Designing a minibinder against a bacterial restriction enzyme domain

The target is a bacterial type I restriction enzyme R protein N-terminal domain-containing protein.

Target sequence: MPTEADARIVIDQLLREAGRDITNKAQVSTEEPAADGRADYLLKNSRAQPLAVIEAKRFAVDPYSAKEQAKAYAVSLGVPFVLLSNGQEHYF

Starting minibinder: SKKKLRKMIEKFVKDIFKEMKKKKLSIEQSAELFFDKHLELAEKYKGNAEYRKEIMKIANKYIKKRYKKKKDRKLFFLNFLKAIFNYINQ

The two are predicted to dock like this:
Amino acid sequence: MPTEADARIVIDQLLREAGRDITNKAQVSTEEPAADGRADYLLKNSRAQPLAVIEAKRFAVDPYSAKEQAKAYAVSLGVPFVLLSNGQEHYF
Amino acid sequence: SKKKLRKMIEKFVKDIFKEMKKKKLSIEQSAELFFDKHLELAEKYKGNAEYRKEIMKIANKYIKKRYKKKKDRKLFFLNFLKAIFNYINQ
Repeated sequence: MPTEADARIVIDQLLREAGRDITNKAQVSTEEPAADGRADYLLKNSRAQPLAVIEAKRFAVDPYSAKEQAKAYAVSLGVPFVLLSNGQEHYF
Repeated sequence: SKKKLRKMIEKFVKDIFKEMKKKKLSIEQSAELFFDKHLELAEKYKGNAEYRKEIMKIANKYIKKRYKKKKDRKLFFLNFLKAIFNYINQ
């Protein structure tokens, strides 16, 4: 069965297609601490200021099910954008 | 106050999508426009829980209305990410 780690592989590929080396931790960090948990991806500008949170779900899970968690992370981290994905379906 | 915020967000998103149609923008151009117009508002309201709730609901509603195919929504999402990365590389 696909896991959240498997969905992360697909999301990592999408990020690379968008023109980013995801190994650049100044621009992309994973498992970033937030209110009651950790955000899956945090995208940062060149001054390390948070810009977007991406919450990853397993392929079989509707990513919109994470909307409350992702909104809480966005408020806690003070980021302008929230994105949800399971690698197949994507939400803003 | 909640009703007023929701109406403002609805008008904001509606107007962006009207511009996409009026200018006959491609999916790539539309995603870039959505990012460019959205950034200032998103920065202003980034700590606001009610904004977060309403923008997520309203934006996805308009995206699904315009892009019925999963392939097109994926392309919109990918190009939104590209706009983010172009912005952070400046």

All structures and binding changes described here come from computation, and none has been measured in an experiment.

The first mutant, F77H/K82E, brings a large predicted loss. In the starting binder, both positions lie on helix 4, where F77 rests against the target's L83, H90 and F92, and K82 against its A18. The mutant cannot be placed on the target with confidence. A polar histidine may be a poor substitute in that largely hydrophobic patch, though the charge reversal could also matter.

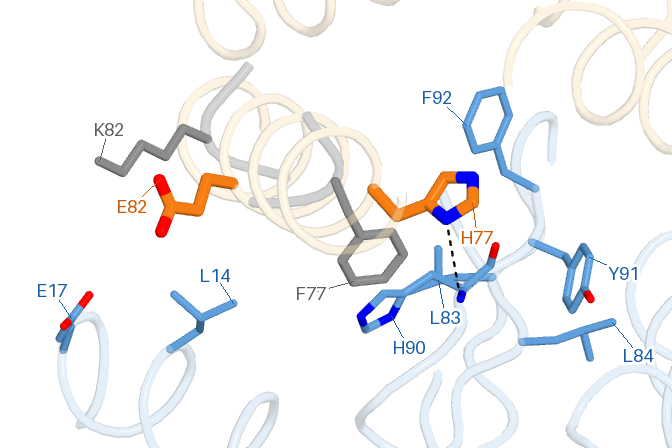
F77H/K82E near target residues L14, E17, L83, H90 and F92, with old side chains in gray, new ones in orange and the target's in blue. Here and below, any dashes link polar atoms that lie close in one sampled model; the discussion ignores those that don't recur across predictions.

F76K/L81M, also on helix 4, is predicted to bind far more weakly than the start. The binder's F76 and L81 normally touch the target's F92 and L15, respectively, but this mutant has no reliable bound structure. Methionine keeps the greasy character of leucine, so a charge beside the target's F92 ring is the likelier problem.

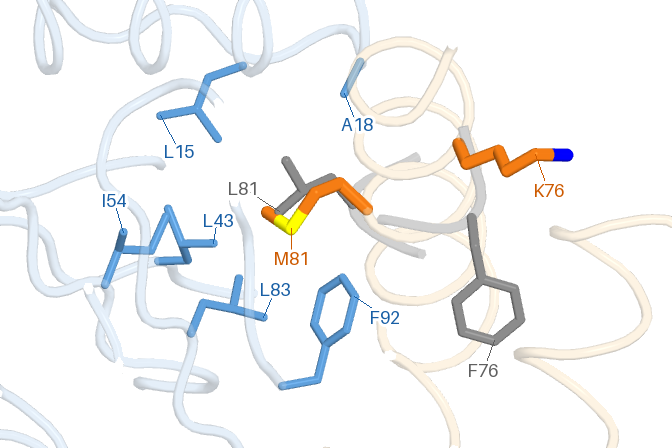
F76K/L81M with the target's L15, A18, L43 and F92.

K64F/L78K gives a predicted gain. On helix 3, the binder's K64 had hydrogen-bonded to the target's Y91; phenylalanine gives up that bond but lies against both Y91 and E89. On helix 4, L78 had touched the target's E17 and A18, whereas lysine forms a salt bridge with E17 and rests its carbon chain on L14. Either change could be responsible, and both carry forward in what is now the current lead.

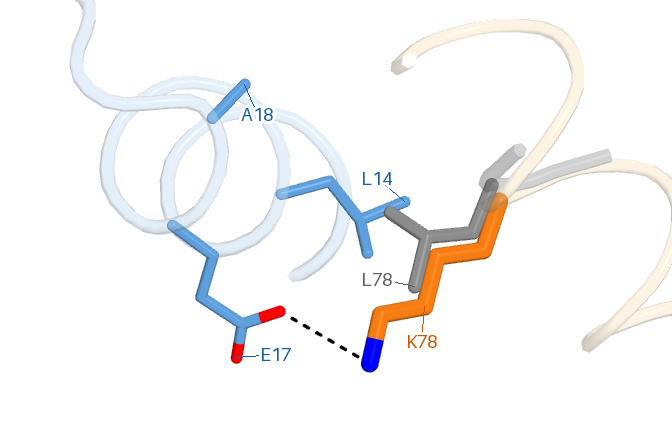
L78K beside the target's L14, E17 and A18.

With F76M/K78Y, predicted binding is essentially unchanged. Methionine at binder position 76 maintains the contact with the target's F92. Tyrosine at 78 loses the salt bridge to the target's E17 but lies against V10, L14 and H90, so added packing may offset the lost charge pair. Neither mutation is kept.

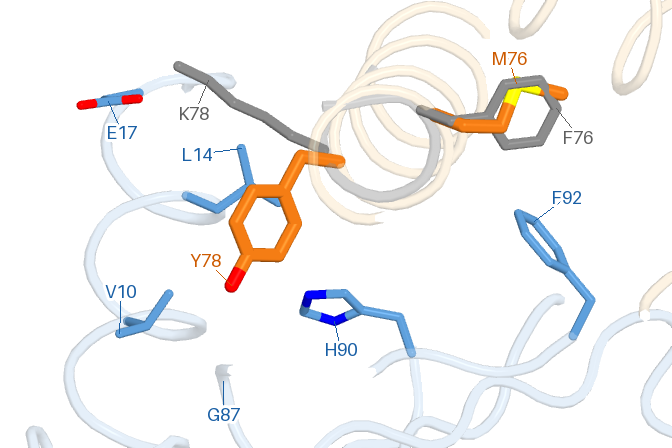
F76M/K78Y among the target's V10, L14, E17, H90 and F92.

A large predicted loss follows from F34D/N60V. In the current lead, F34 on helix 2 only grazes the target's F92, while N60 on helix 3 sits against Y91 and F92 and hydrogen-bonds to the F92 backbone. The mutant finds no convincing placement. Valine's side chain cannot make that bond, and aspartate puts a charge where a ring may have supported the binder's own fold.

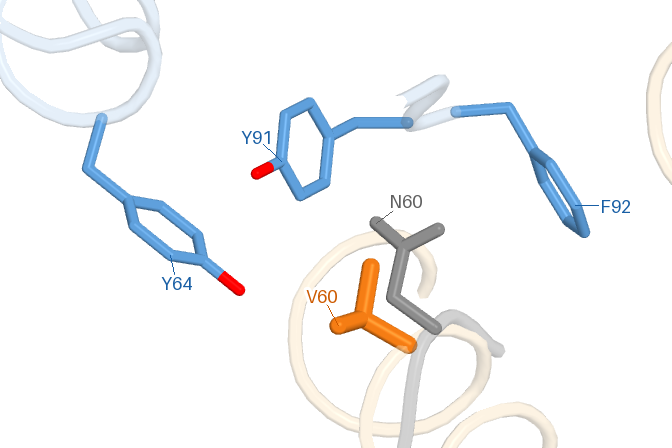
N60V next to the target's Y64, Y91 and F92.

I84K/I88Y makes little difference to predicted binding. The binder's I84, on helix 4, had touched the target's L43, and I88, in the tail beyond it, had touched Q27, K44, N45 and L51. Neither replacement holds a lasting contact, although the binder's F35 picks up the target's L51. This end of the binder seems to tolerate change, and the current lead stays.

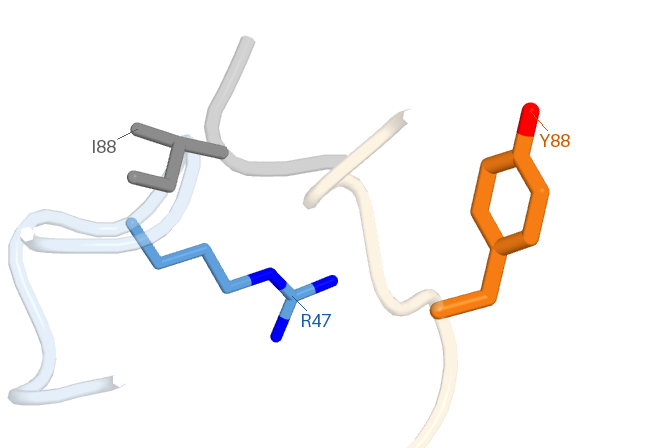
I88Y near the target's R47, with the old binder laid onto the new pose.

A49R/M56F/F77L/F80L is predicted to bind much more weakly. A49 on helix 3 merely brushes the target's V75, but the other positions are central. The binder's M56 nestles among the target's Y64, K67, K71, V82, L84 and F92, while its F77 and F80 both cover L83 and F92. No dependable complex emerges. A rigid ring may not fit where methionine bends, and leucines may underfill the space the phenylalanines leave.

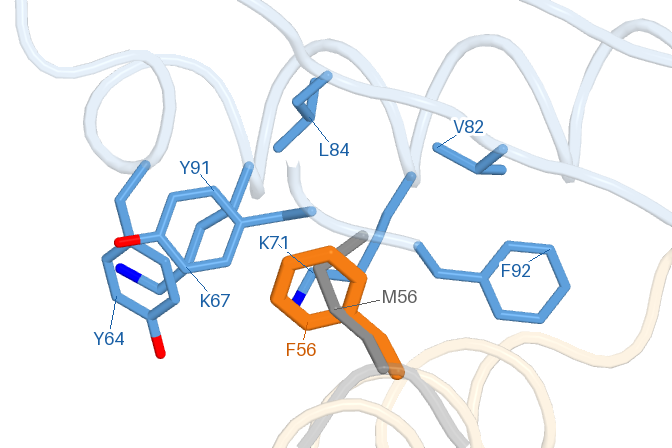
M56F amid the target's Y64, K67, K71, V82, L84 and F92.

For R52F/K70D, the result is a predicted loss. R52 on helix 3 had lain along the target's K71, V75 and V82 and hydrogen-bonded to the P80 backbone. Phenylalanine packs in the same area but cannot supply the bond. On helix 4, aspartate replaces a lysine that hardly reached the target and puts a negative charge near the target's E89. Both effects plausibly hurt.

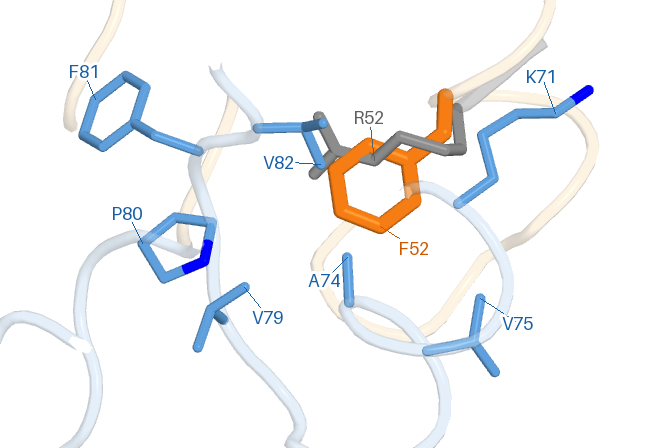
R52F with the target's K71, A74, V75, P80 and V82.

K37E/H38Y/F64K/A83G produces a steep predicted loss. In the current lead, the binder's K37 and A83 make no persistent target contact, H38 on helix 2 touches the target's F81, and F64 covers its E89 and Y91. The mutant's position on the target is uncertain. Restoring K64 is unlikely to explain that alone, since the starting binder has it too. Tyrosine might crowd the target's F81, or glycine might loosen helix 4.

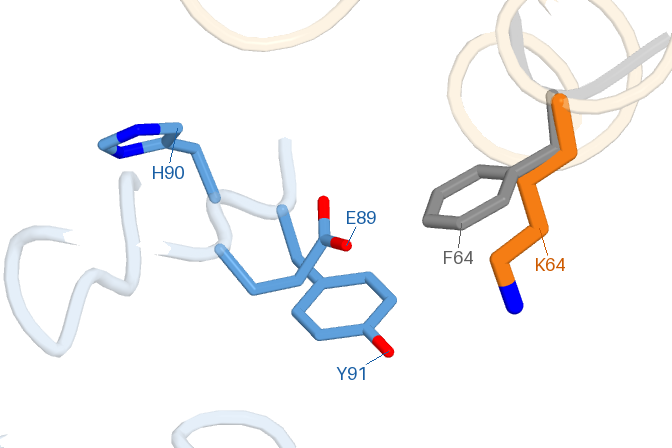
F64K beside the target's E89, H90 and Y91, with the mutant laid onto the earlier design's pose.

K46A/R73P is also predicted to bind far more weakly. At position 46, in the loop after helix 2, lysine had touched the target's G78 and P80, and alanine still reaches V79 and P80. Proline at binder position 73 removes a salt bridge to the target's E89, and the binder's F64 loses touch with E89 as well. Proline may additionally distort helix 4, making it the stronger suspect.

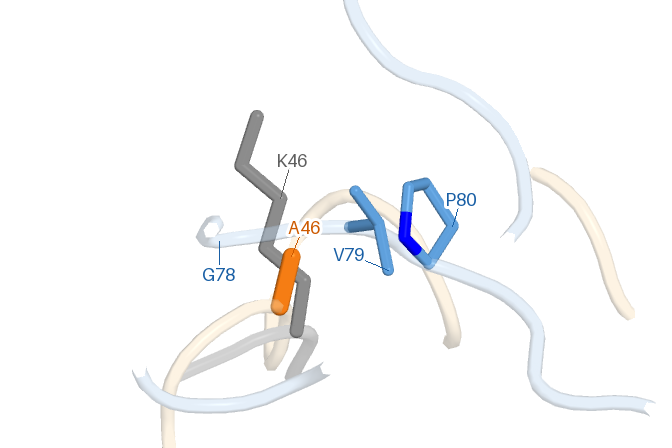
K46A by the target's G78, V79 and P80.

R52H/F77M comes out as a predicted loss. The shorter histidine hydrogen-bonds to the target's V79 backbone in place of P80 and no longer touches V75 or V82. Methionine at binder position 77 still meets the target's L83, H90 and F92. Arginine's reach and phenylalanine's flat face may be hard to replace even when similar contacts survive.

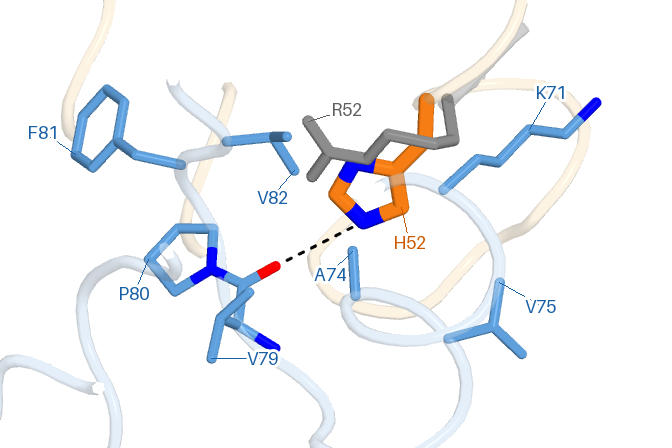
R52H near the target's K71, A74, V75, V79, P80 and V82.

L39W/R73H/F76I/F77Y is predicted to bind more weakly than the current lead. Tryptophan on helix 2 extends the leucine's contact with the target's F81 to L51 and P80. The binder's I76 still touches the target's F92, and its Y77 adds a hydrogen bond to the Y91 backbone. Histidine at 73, however, gives up the salt bridge with the target's E89, which may outweigh these additions.

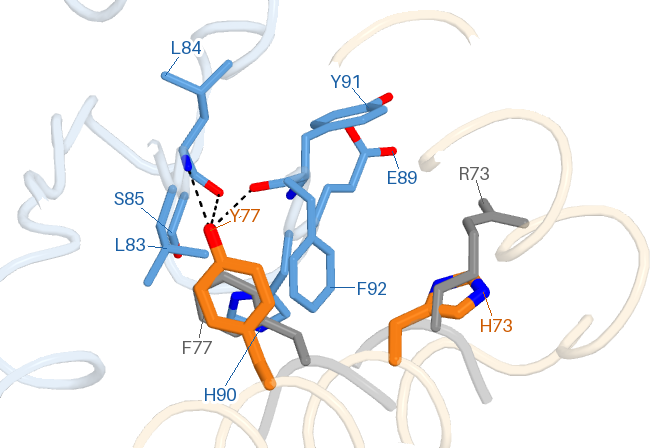
R73H/F77Y with the target's L83, E89, H90, Y91 and F92.

F64V/K70E leads to a predicted loss. Valine no longer holds the target's E89 and Y91 as phenylalanine did. Glutamate at binder position 70 gains a hydrogen bond to the target's Q88 but, like the earlier aspartate, sits near the negative E89. Lost packing and charge repulsion are both reasonable explanations.

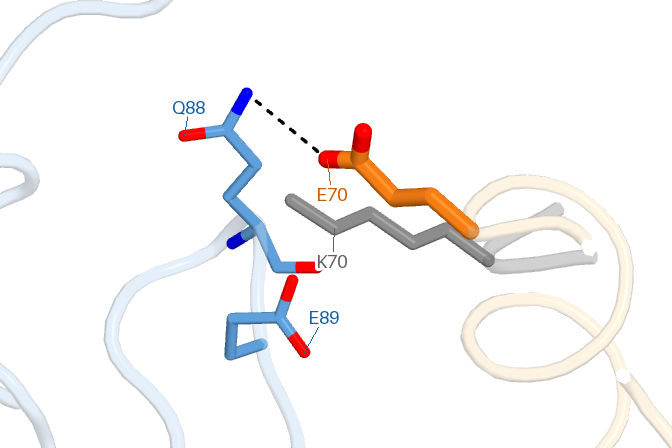
K70E beside the target's Q88 and E89.

K53D/K70R delivers a large predicted gain. Both lysines had made only glancing contact with the target. Aspartate on helix 3 now forms a salt bridge with the target's K71, despite lying near its E68, and arginine on helix 4 forms one with E89. Better charge matching at these separate sites probably explains the gain, though their shares are unknown. This mutant becomes the current lead.

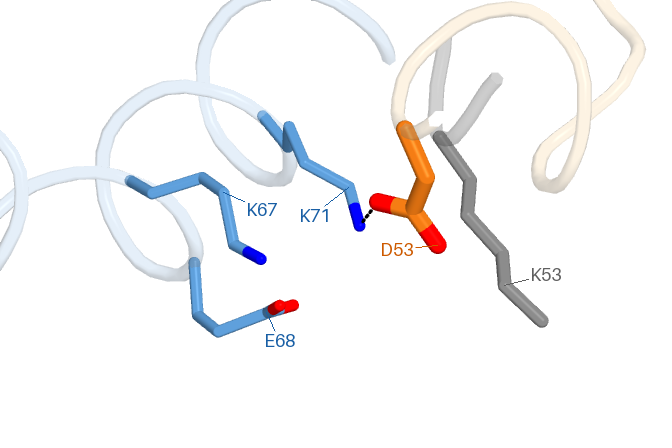
K53D facing the target's K67, E68 and K71.

D53K/F77L causes a large predicted loss. The restored lysine breaks the salt bridge and returns a positive charge to the vicinity of the target's K71. Leucine at binder position 77 touches the same target residues as phenylalanine, L14, L83, H90 and F92, though perhaps less snugly. Because the mutations come together, the loss cannot be assigned to the salt bridge alone.

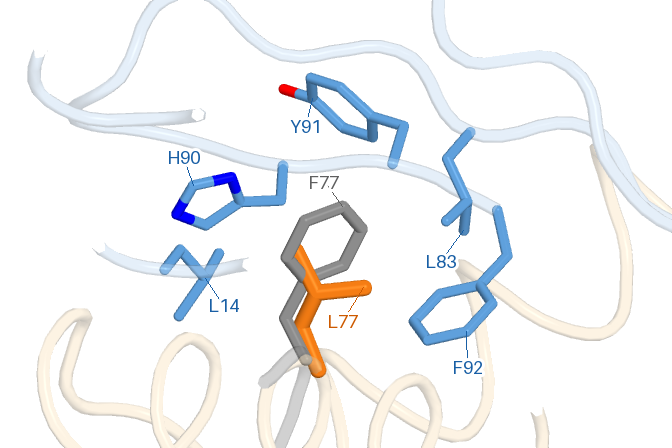
F77L among the target's L14, L83, H90, Y91 and F92.

A42S/K46I/A49D/F76L is predicted to bind more tightly. Serine on helix 2 keeps alanine's contact with the target's P80 but drops F81. Isoleucine in the loop trades lysine's hydrogen bond to the target's G78 backbone for packing across G78, V79 and P80, and L76 preserves the contact with the target's F92. Where the binder's A49 had no stable contact, aspartate forms a salt bridge with the target's K71, again near E68, while the binder's D53 now also pairs with K67. The acidic patch and loop packing may both help, and all four mutations are kept.

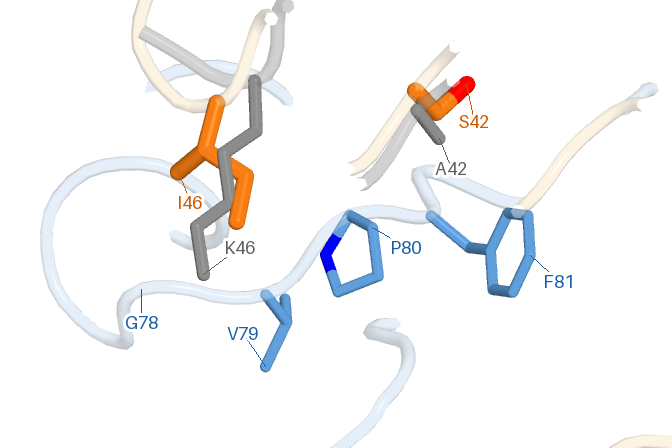
A42S/K46I against the target's G78, V79, P80 and F81.

That mutant is the best design overall. It carries A42S/K46I/A49D/K53D/K64F/K70R/F76L/L78K, has a confidently modelled interface, and is predicted to bind far more tightly than the start.

Final minibinder: SKKKLRKMIEKFVKDIFKEMKKKKLSIEQSAELFFDKHLELSEKYIGNDEYRDEIMKIANKYIFKRYKKRKDRKLLFKNFLKAIFNYINQ

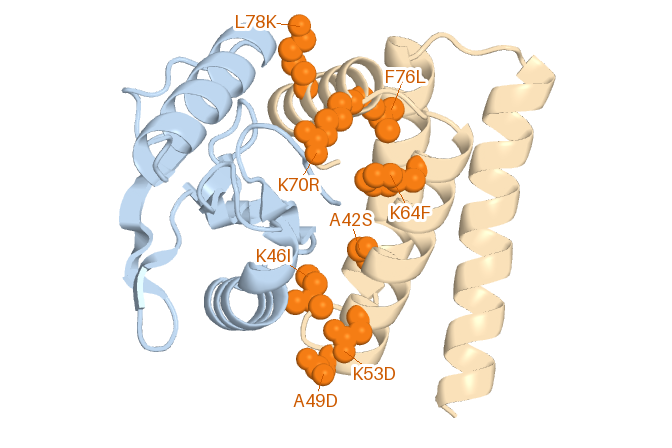
The final complex, with the target in pale blue, the binder in pale orange and side chains that differ from the start as orange spheres.

The predictions favor a binder that covers the target's hydrophobic strand residues, F81 to L84 and F92, and matches the charges around them. The center is best served by phenylalanines at binder positions 77 and 80, flexible methionine at 56 and a nonpolar residue at 76, with arginine at 52 and asparagine at 60 bonding to the target's backbone. Phenylalanine at 64 suits the target's Y91, and isoleucine at 46 suits its G78 to P80 loop. At the edges, the predictions favor aspartates at binder positions 49 and 53 toward the target's K71 and K67, arginines at 70 and 73 toward its E89, and lysine at 78 toward its E17. Tyrosine also appears acceptable at 78, and positions 84 and 88 look forgiving.

Since every mutant combines mutations, these preferences are inferences. The changes to avoid, going by the predicted losses, are acids near the target's E89, charges beside its F92, proline or glycine in helix 4, and replacements for the binder's R52, R73 or F77, which accompany a predicted loss each time they are tried.